Interviewer: The target is a DUF1801 domain-containing protein from Xanthomonadaceae: MKTPRQSAATTNSTAAETQPNLFAALRSLMIPYRSRLDVVHDEDDHFYANCRHLDAKGKAQFFGAVKVSGRKHVVHFMPVYDFPELLSDISPALKKRMQGKSCFNFDALDPALLQELQHLVEQGVARYENAGKL

The starting binder is a nanobody: EVQLQASGGGLVQAGGSLRLSCAASGSTYTIFGAAWYRQSPGKERELVAKSHNGSTTYADSVKGRFTISNDAAKNTVDLQMNSLKPEDTAVYYCNADVWIDDGDYAGDEDVWGQGTQVTVSS

Where does it sit?

Designer: It covers a strand surface around target H76, a helical patch at Y81 and D82, and the loop from Q99 to C103. Binder CDR1 and CDR2 meet the helical patch, while CDR3 also reaches the strands and loop. Numbering is sequential along each chain, not by an antibody scheme. All structures and binding effects here are computed, not measured.

Interviewer: N53S with S55W, in CDR2: keep or toss?

Designer: Keep; predicted binding improves. Binder S53 retains the hydrogen bond to target D82 and adds one from its backbone to K133. Binder position 55, previously without a stable contact, now lays a broad ring against target D82, F83, Y128, A131 and K133. That burial plausibly helps, though the mutations come together. This variant becomes the parent, the design that mutations build on.

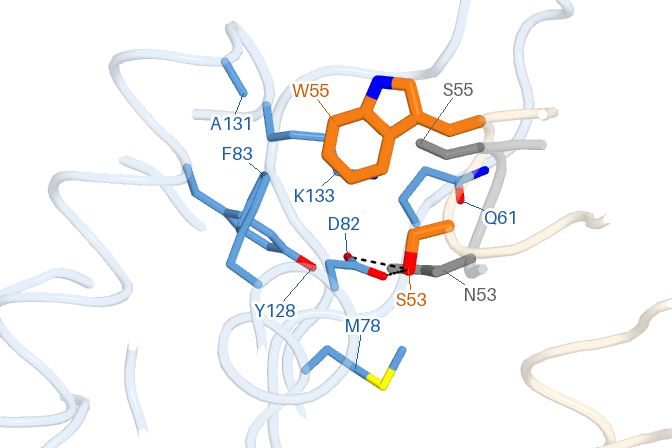
N53S and S55W near target D82, F83 and K133, with old side chains gray, new ones orange and target residues blue. These views use one predicted model apiece and draw its polar contacts as dashes; a bond that most other predictions lack is treated as absent in the text.

Interviewer: What is the expected outcome of W99F, in CDR3?

Designer: Probably improved binding, so it carries forward. The parent's tryptophan rests on target H76, whereas phenylalanine touches V74, H76 and C103. The smaller ring seems to fit these strands better.

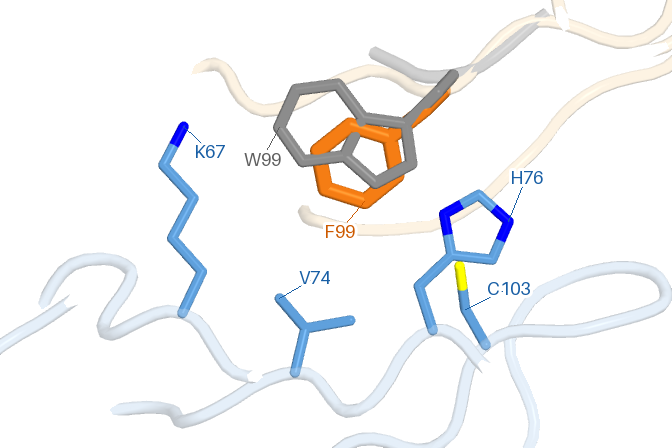
W99F beside target V74, H76 and C103.

Interviewer: How does D108E, in CDR3, compare with the parent in affinity?

Designer: It is predicted to outperform the parent, and replaces it. Both acids hydrogen-bond to target S102 and the backbone of K101 through C103. Binder A106 gains backbone bonds to target S69 and K72, while a few other CDR3 contacts disappear. The extra methylene may let CDR3 settle differently while holding the same loop.

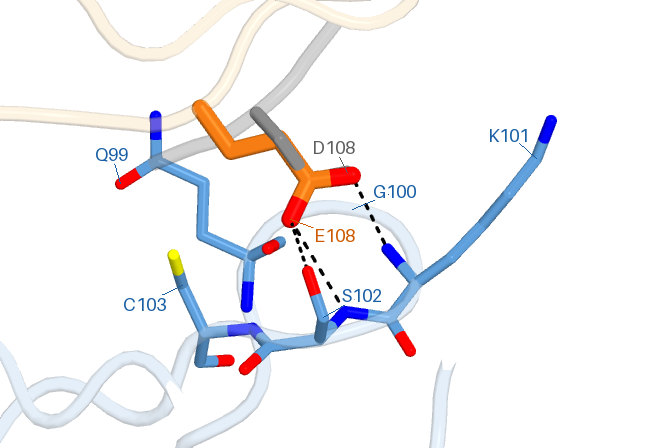
D108E at the target loop from Q99 to C103.

Interviewer: Is F99M an upgrade or a downgrade?

Designer: A large predicted downgrade. The variant has no reliable placement, so its contacts are unknown. A flexible methionine may be a poor substitute for a flat ring against target V74, H76 and C103.

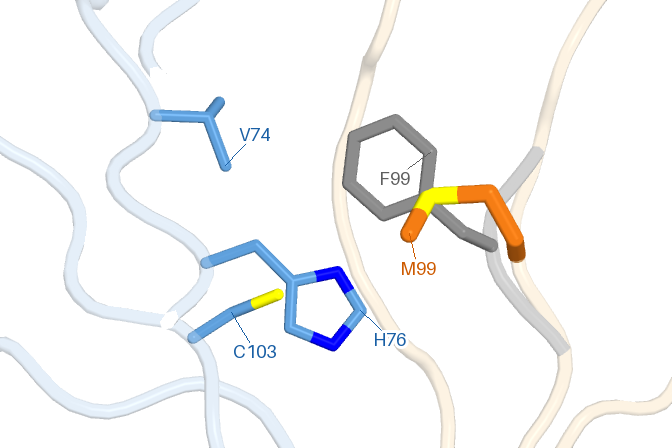
F99M with target V74, H76 and C103.

Interviewer: What consequence do F32L, in CDR1, and E108T have?

Designer: Modelled binding becomes much weaker, with no dependable pose. In the parent, F32 lies against target H76, M78 and Y81. Leucine removes that ring, and threonine lacks glutamate's reach and charge; either could be responsible.

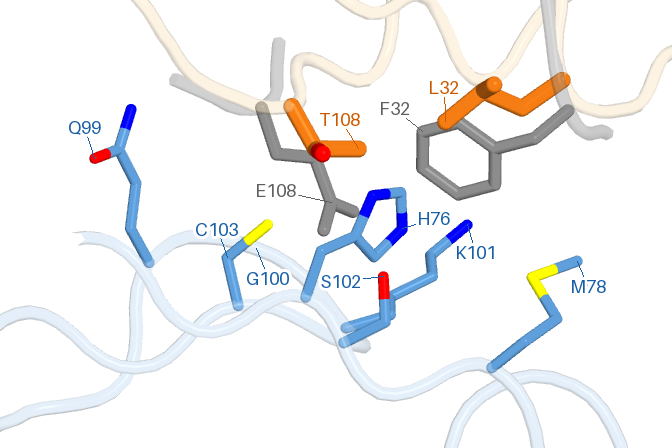
F32L and E108T overlaid on the parent's pose, near target H76, M78 and Q99 to C103.

Interviewer: Does E108Y improve binding, or is it a liability?

Designer: It's a severe liability in the prediction, and the binder's placement becomes uncertain. A carboxylate can accept several hydrogen bonds from a loop's backbone, an arrangement that bulky, neutral tyrosine probably cannot reproduce.

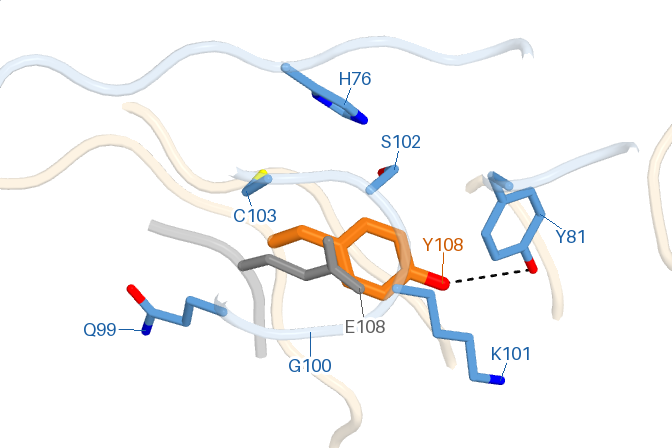
E108Y among target H76, Y81 and Q99 to C103.

Interviewer: F99L: keep or toss?

Designer: Toss; computed binding worsens sharply, and no convincing pose emerges. Leucine, like methionine, is hydrophobic, so greasiness alone seems insufficient. The surface around target H76 appears to prefer an aromatic ring.

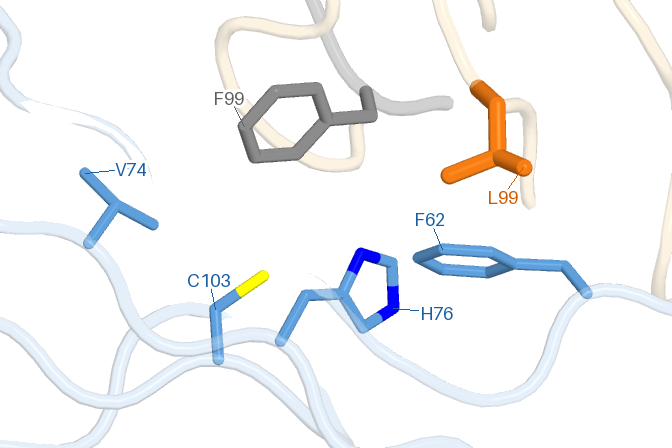
F99L near target F62, V74, H76 and C103.

Interviewer: What should we expect from W55S with E108D?

Designer: Probably much diminished binding. Both restore starting residues. Serine gives up the packing against target D82, F83, A131 and K133. Aspartate still holds the target loop, but binder A106 loses its backbone bonds to target S69 and K72. Both reversions may contribute.

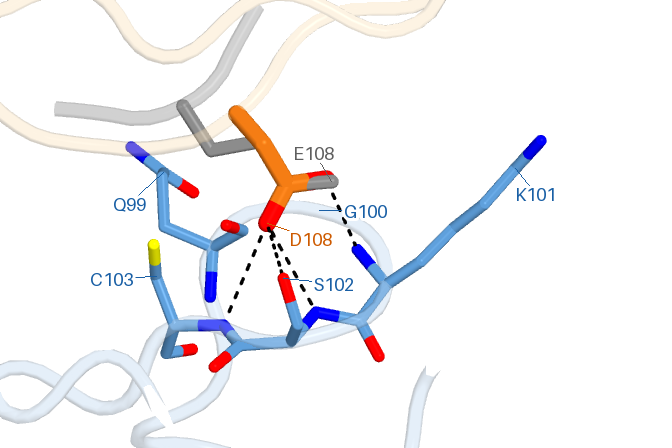
E108D beside target Q99 to C103.

Interviewer: How does G54E, in CDR2, compare with the parent?

Designer: It matches the parent closely in predicted affinity, and glycine stays. Glycine's backbone bond to target Q61 gives way to a hydrogen bond with target H53 and a salt bridge with K133. However, the new acid also lies against target D55, where repulsion may cancel those gains.

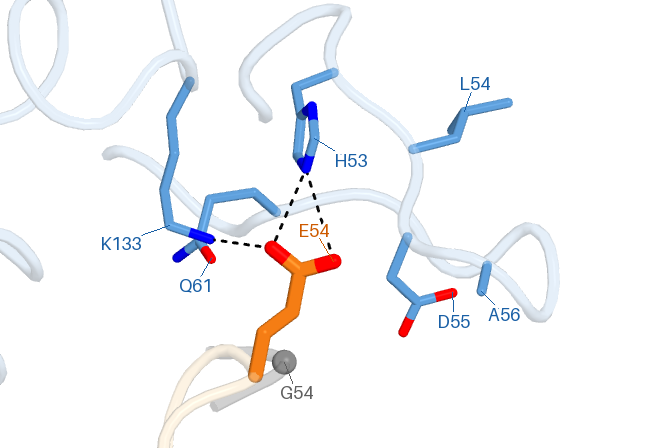
G54E among target H53, D55, Q61 and K133.

Interviewer: Is F32Y with S53N an upgrade or a downgrade?

Designer: A steep downgrade, as modelled. Binder Y32 keeps target H76 and M78 but trades Y81 for F62. Binder N53 adds hydrogen bonds to target F62 and Y128, while binder E108 loses its bond to the target's C103 backbone. New bonds may not repay disturbing established ones, though neither mutation can be blamed alone.

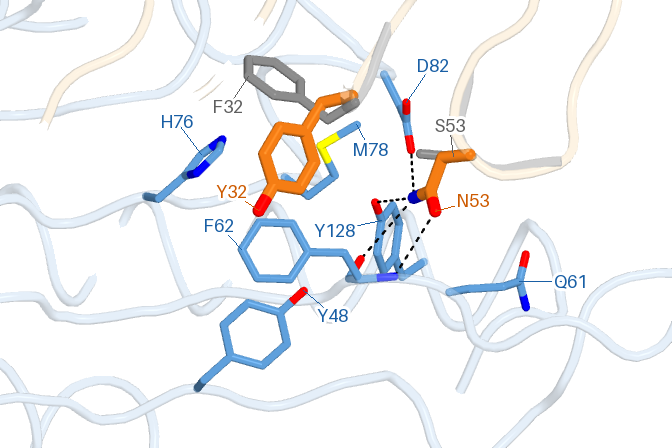
F32Y and S53N near target F62, H76, M78, D82 and Y128.

Interviewer: What does W55D do to binding?

Designer: Predicted binding becomes weaker. Tryptophan covers target D82, F83, A131 and K133, whereas aspartate only grazes K133. This single mutation supports the value of the large ring; a charge complementary to the lysine apparently cannot replace it.

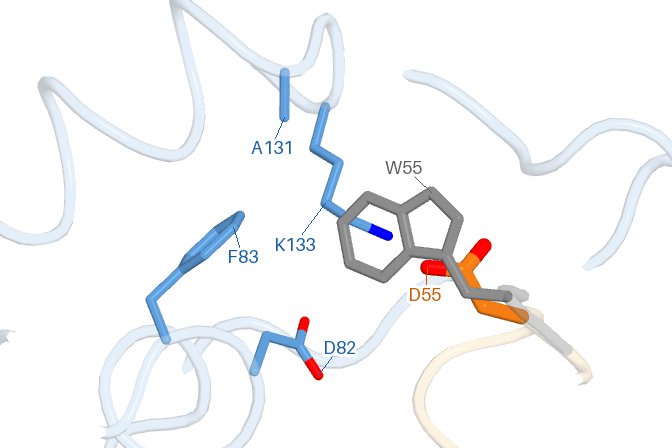
W55D with target D82, F83, A131 and K133.

Interviewer: Does S53H with G54Q help, or is it a liability?

Designer: It's a predicted liability. Binder H53 still bonds to target D82 and K133, and reaches M78. But position 54 exchanges its backbone bond to target Q61 for glancing contacts, and binder W55 leaves target A131. Two larger side chains may crowd this turn.

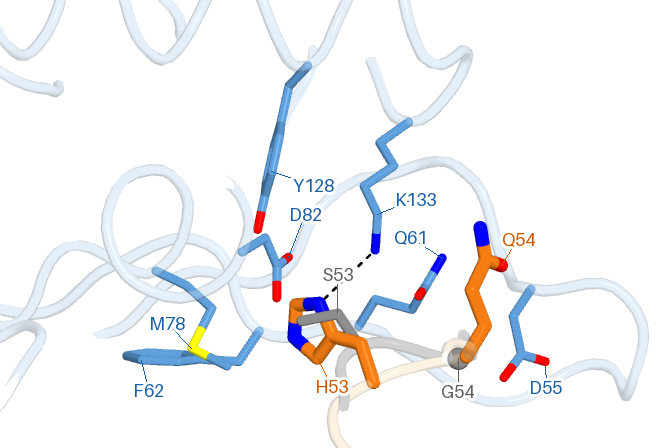
S53H and G54Q near target Q61, M78, D82 and K133.

Interviewer: G107N, in CDR3: keep or toss?

Designer: Toss; expected binding worsens greatly, with no trustworthy pose. Glycine only brushes target Q99, so its contacts don't explain this. It may permit a backbone shape or close approach that asparagine cannot.

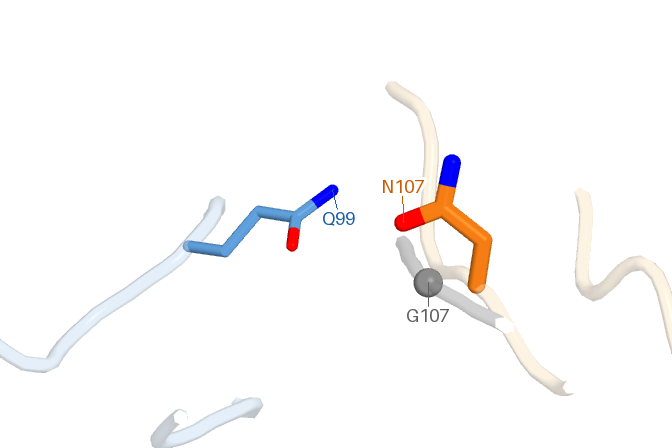
G107N overlaid on the parent's pose, beside target Q99.

Interviewer: What is the expected outcome of D97S, in CDR3?

Designer: Probably greatly diminished binding. Aspartate hydrogen-bonds to target Y81 and forms a salt bridge with K101; short, neutral serine hardly reaches either. Binder S53 also loses its bonds to target D82 and K133, suggesting that the effect spreads to CDR2.

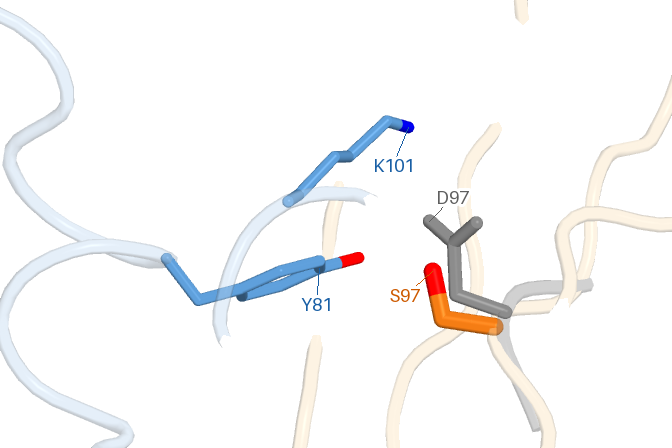
D97S with target Y81 and K101.

Interviewer: How does Y29F with A106V compare with the parent?

Designer: It comes out ahead in predicted affinity and becomes the parent. In CDR3, V106 keeps alanine's backbone bond to target K72 and loses the one to S69, but nestles against K67, S69 and V74. Binder K50 also gains contact with target Y81. Position 29, in CDR1, has no lasting contact either way. Valine's added packing is the likelier explanation, but no variant separates the two.

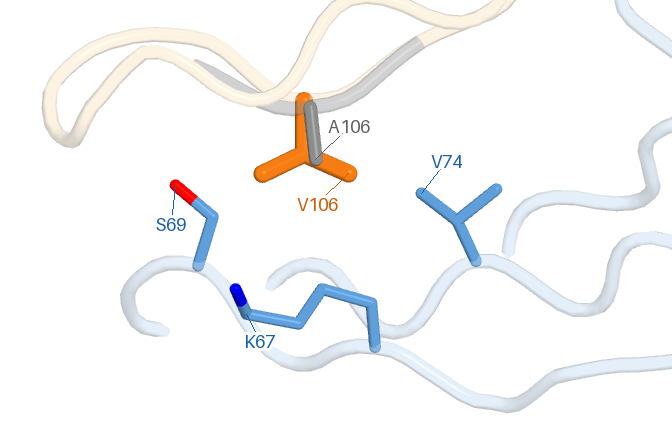
A106V beside target K67, S69 and V74.

Interviewer: Is D101A with D104S, both in CDR3, an upgrade or a downgrade?

Designer: A major computed downgrade, leaving the pose unresolved. In the parent, D101 forms a salt bridge with target K67, while binder D104 only skims target S69. Losing that bridge is a plausible cause, but two acids disappear together.

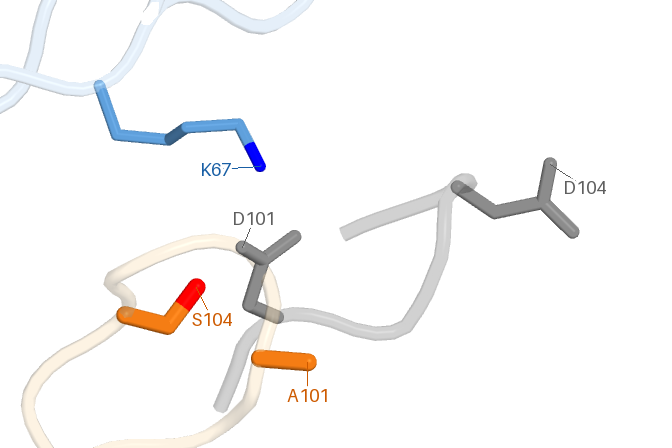
D101A and D104S overlaid on the parent's pose, near target K67.

Interviewer: What consequence do D101G and G107S have?

Designer: Predicted binding becomes far weaker. The salt bridge to target K67 disappears, and binder position 107 goes from brushing target K72 and Q99 to brushing H76 and C103. The binder shifts, with its F32 leaving target H76 and its H52 losing a hydrogen bond to target D82. The missing charge, an altered CDR3 shape or both could be responsible.

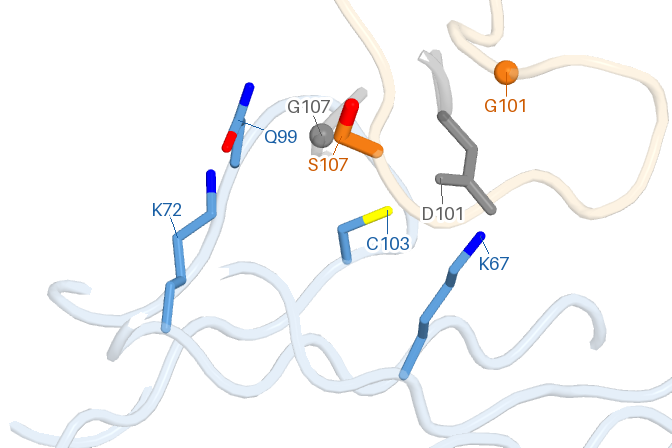
D101G and G107S near target K67, K72, Q99 and C103.

Interviewer: Which design is best overall?

Designer: The one carrying Y29F, N53S, S55W, W99F, A106V and D108E. It has a confidently modelled interface and is predicted to bind far better than the start: EVQLQASGGGLVQAGGSLRLSCAASGSTFTIFGAAWYRQSPGKERELVAKSHSGWTTYADSVKGRFTISNDAAKNTVDLQMNSLKPEDTAVYYCNADVFIDDGDYVGEEDVWGQGTQVTVSS

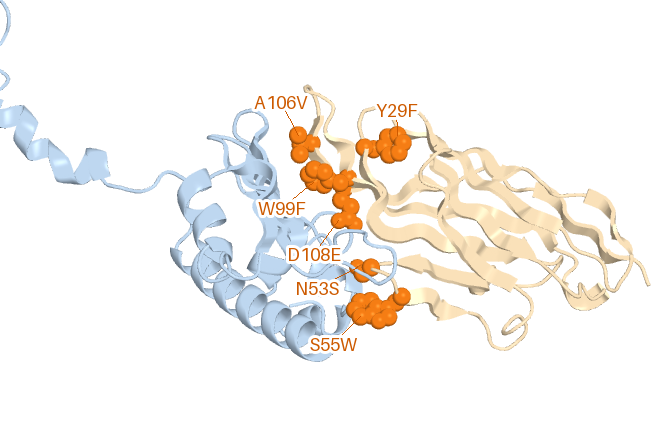
The final complex, with the target pale blue, the binder pale orange and side chains that differ from the start as orange spheres.

Interviewer: What does this target want from a binder?

Designer: The predictions favor aromatic packing combined with well-placed acids. The rings are binder F32 against target H76, M78 and Y81, binder W55 over target F83 and its neighbors, and binder F99 against target V74, H76 and C103. The acids are binder D97 at target Y81 and K101, binder E108 along the target's K101 to C103 backbone, and binder D101 at target K67.

They also lean toward a small polar residue at binder position 53, valine at 106 and glycine at 107. The evidence for 32, 53, 101 and 106 is less direct, because it comes from paired mutations.

They disfavor aliphatic replacements at 99, small polar residues at 55, tyrosine at 108, a side chain at 107 and removal of the interface acids. An added salt bridge may bring nothing when it also puts like charges together.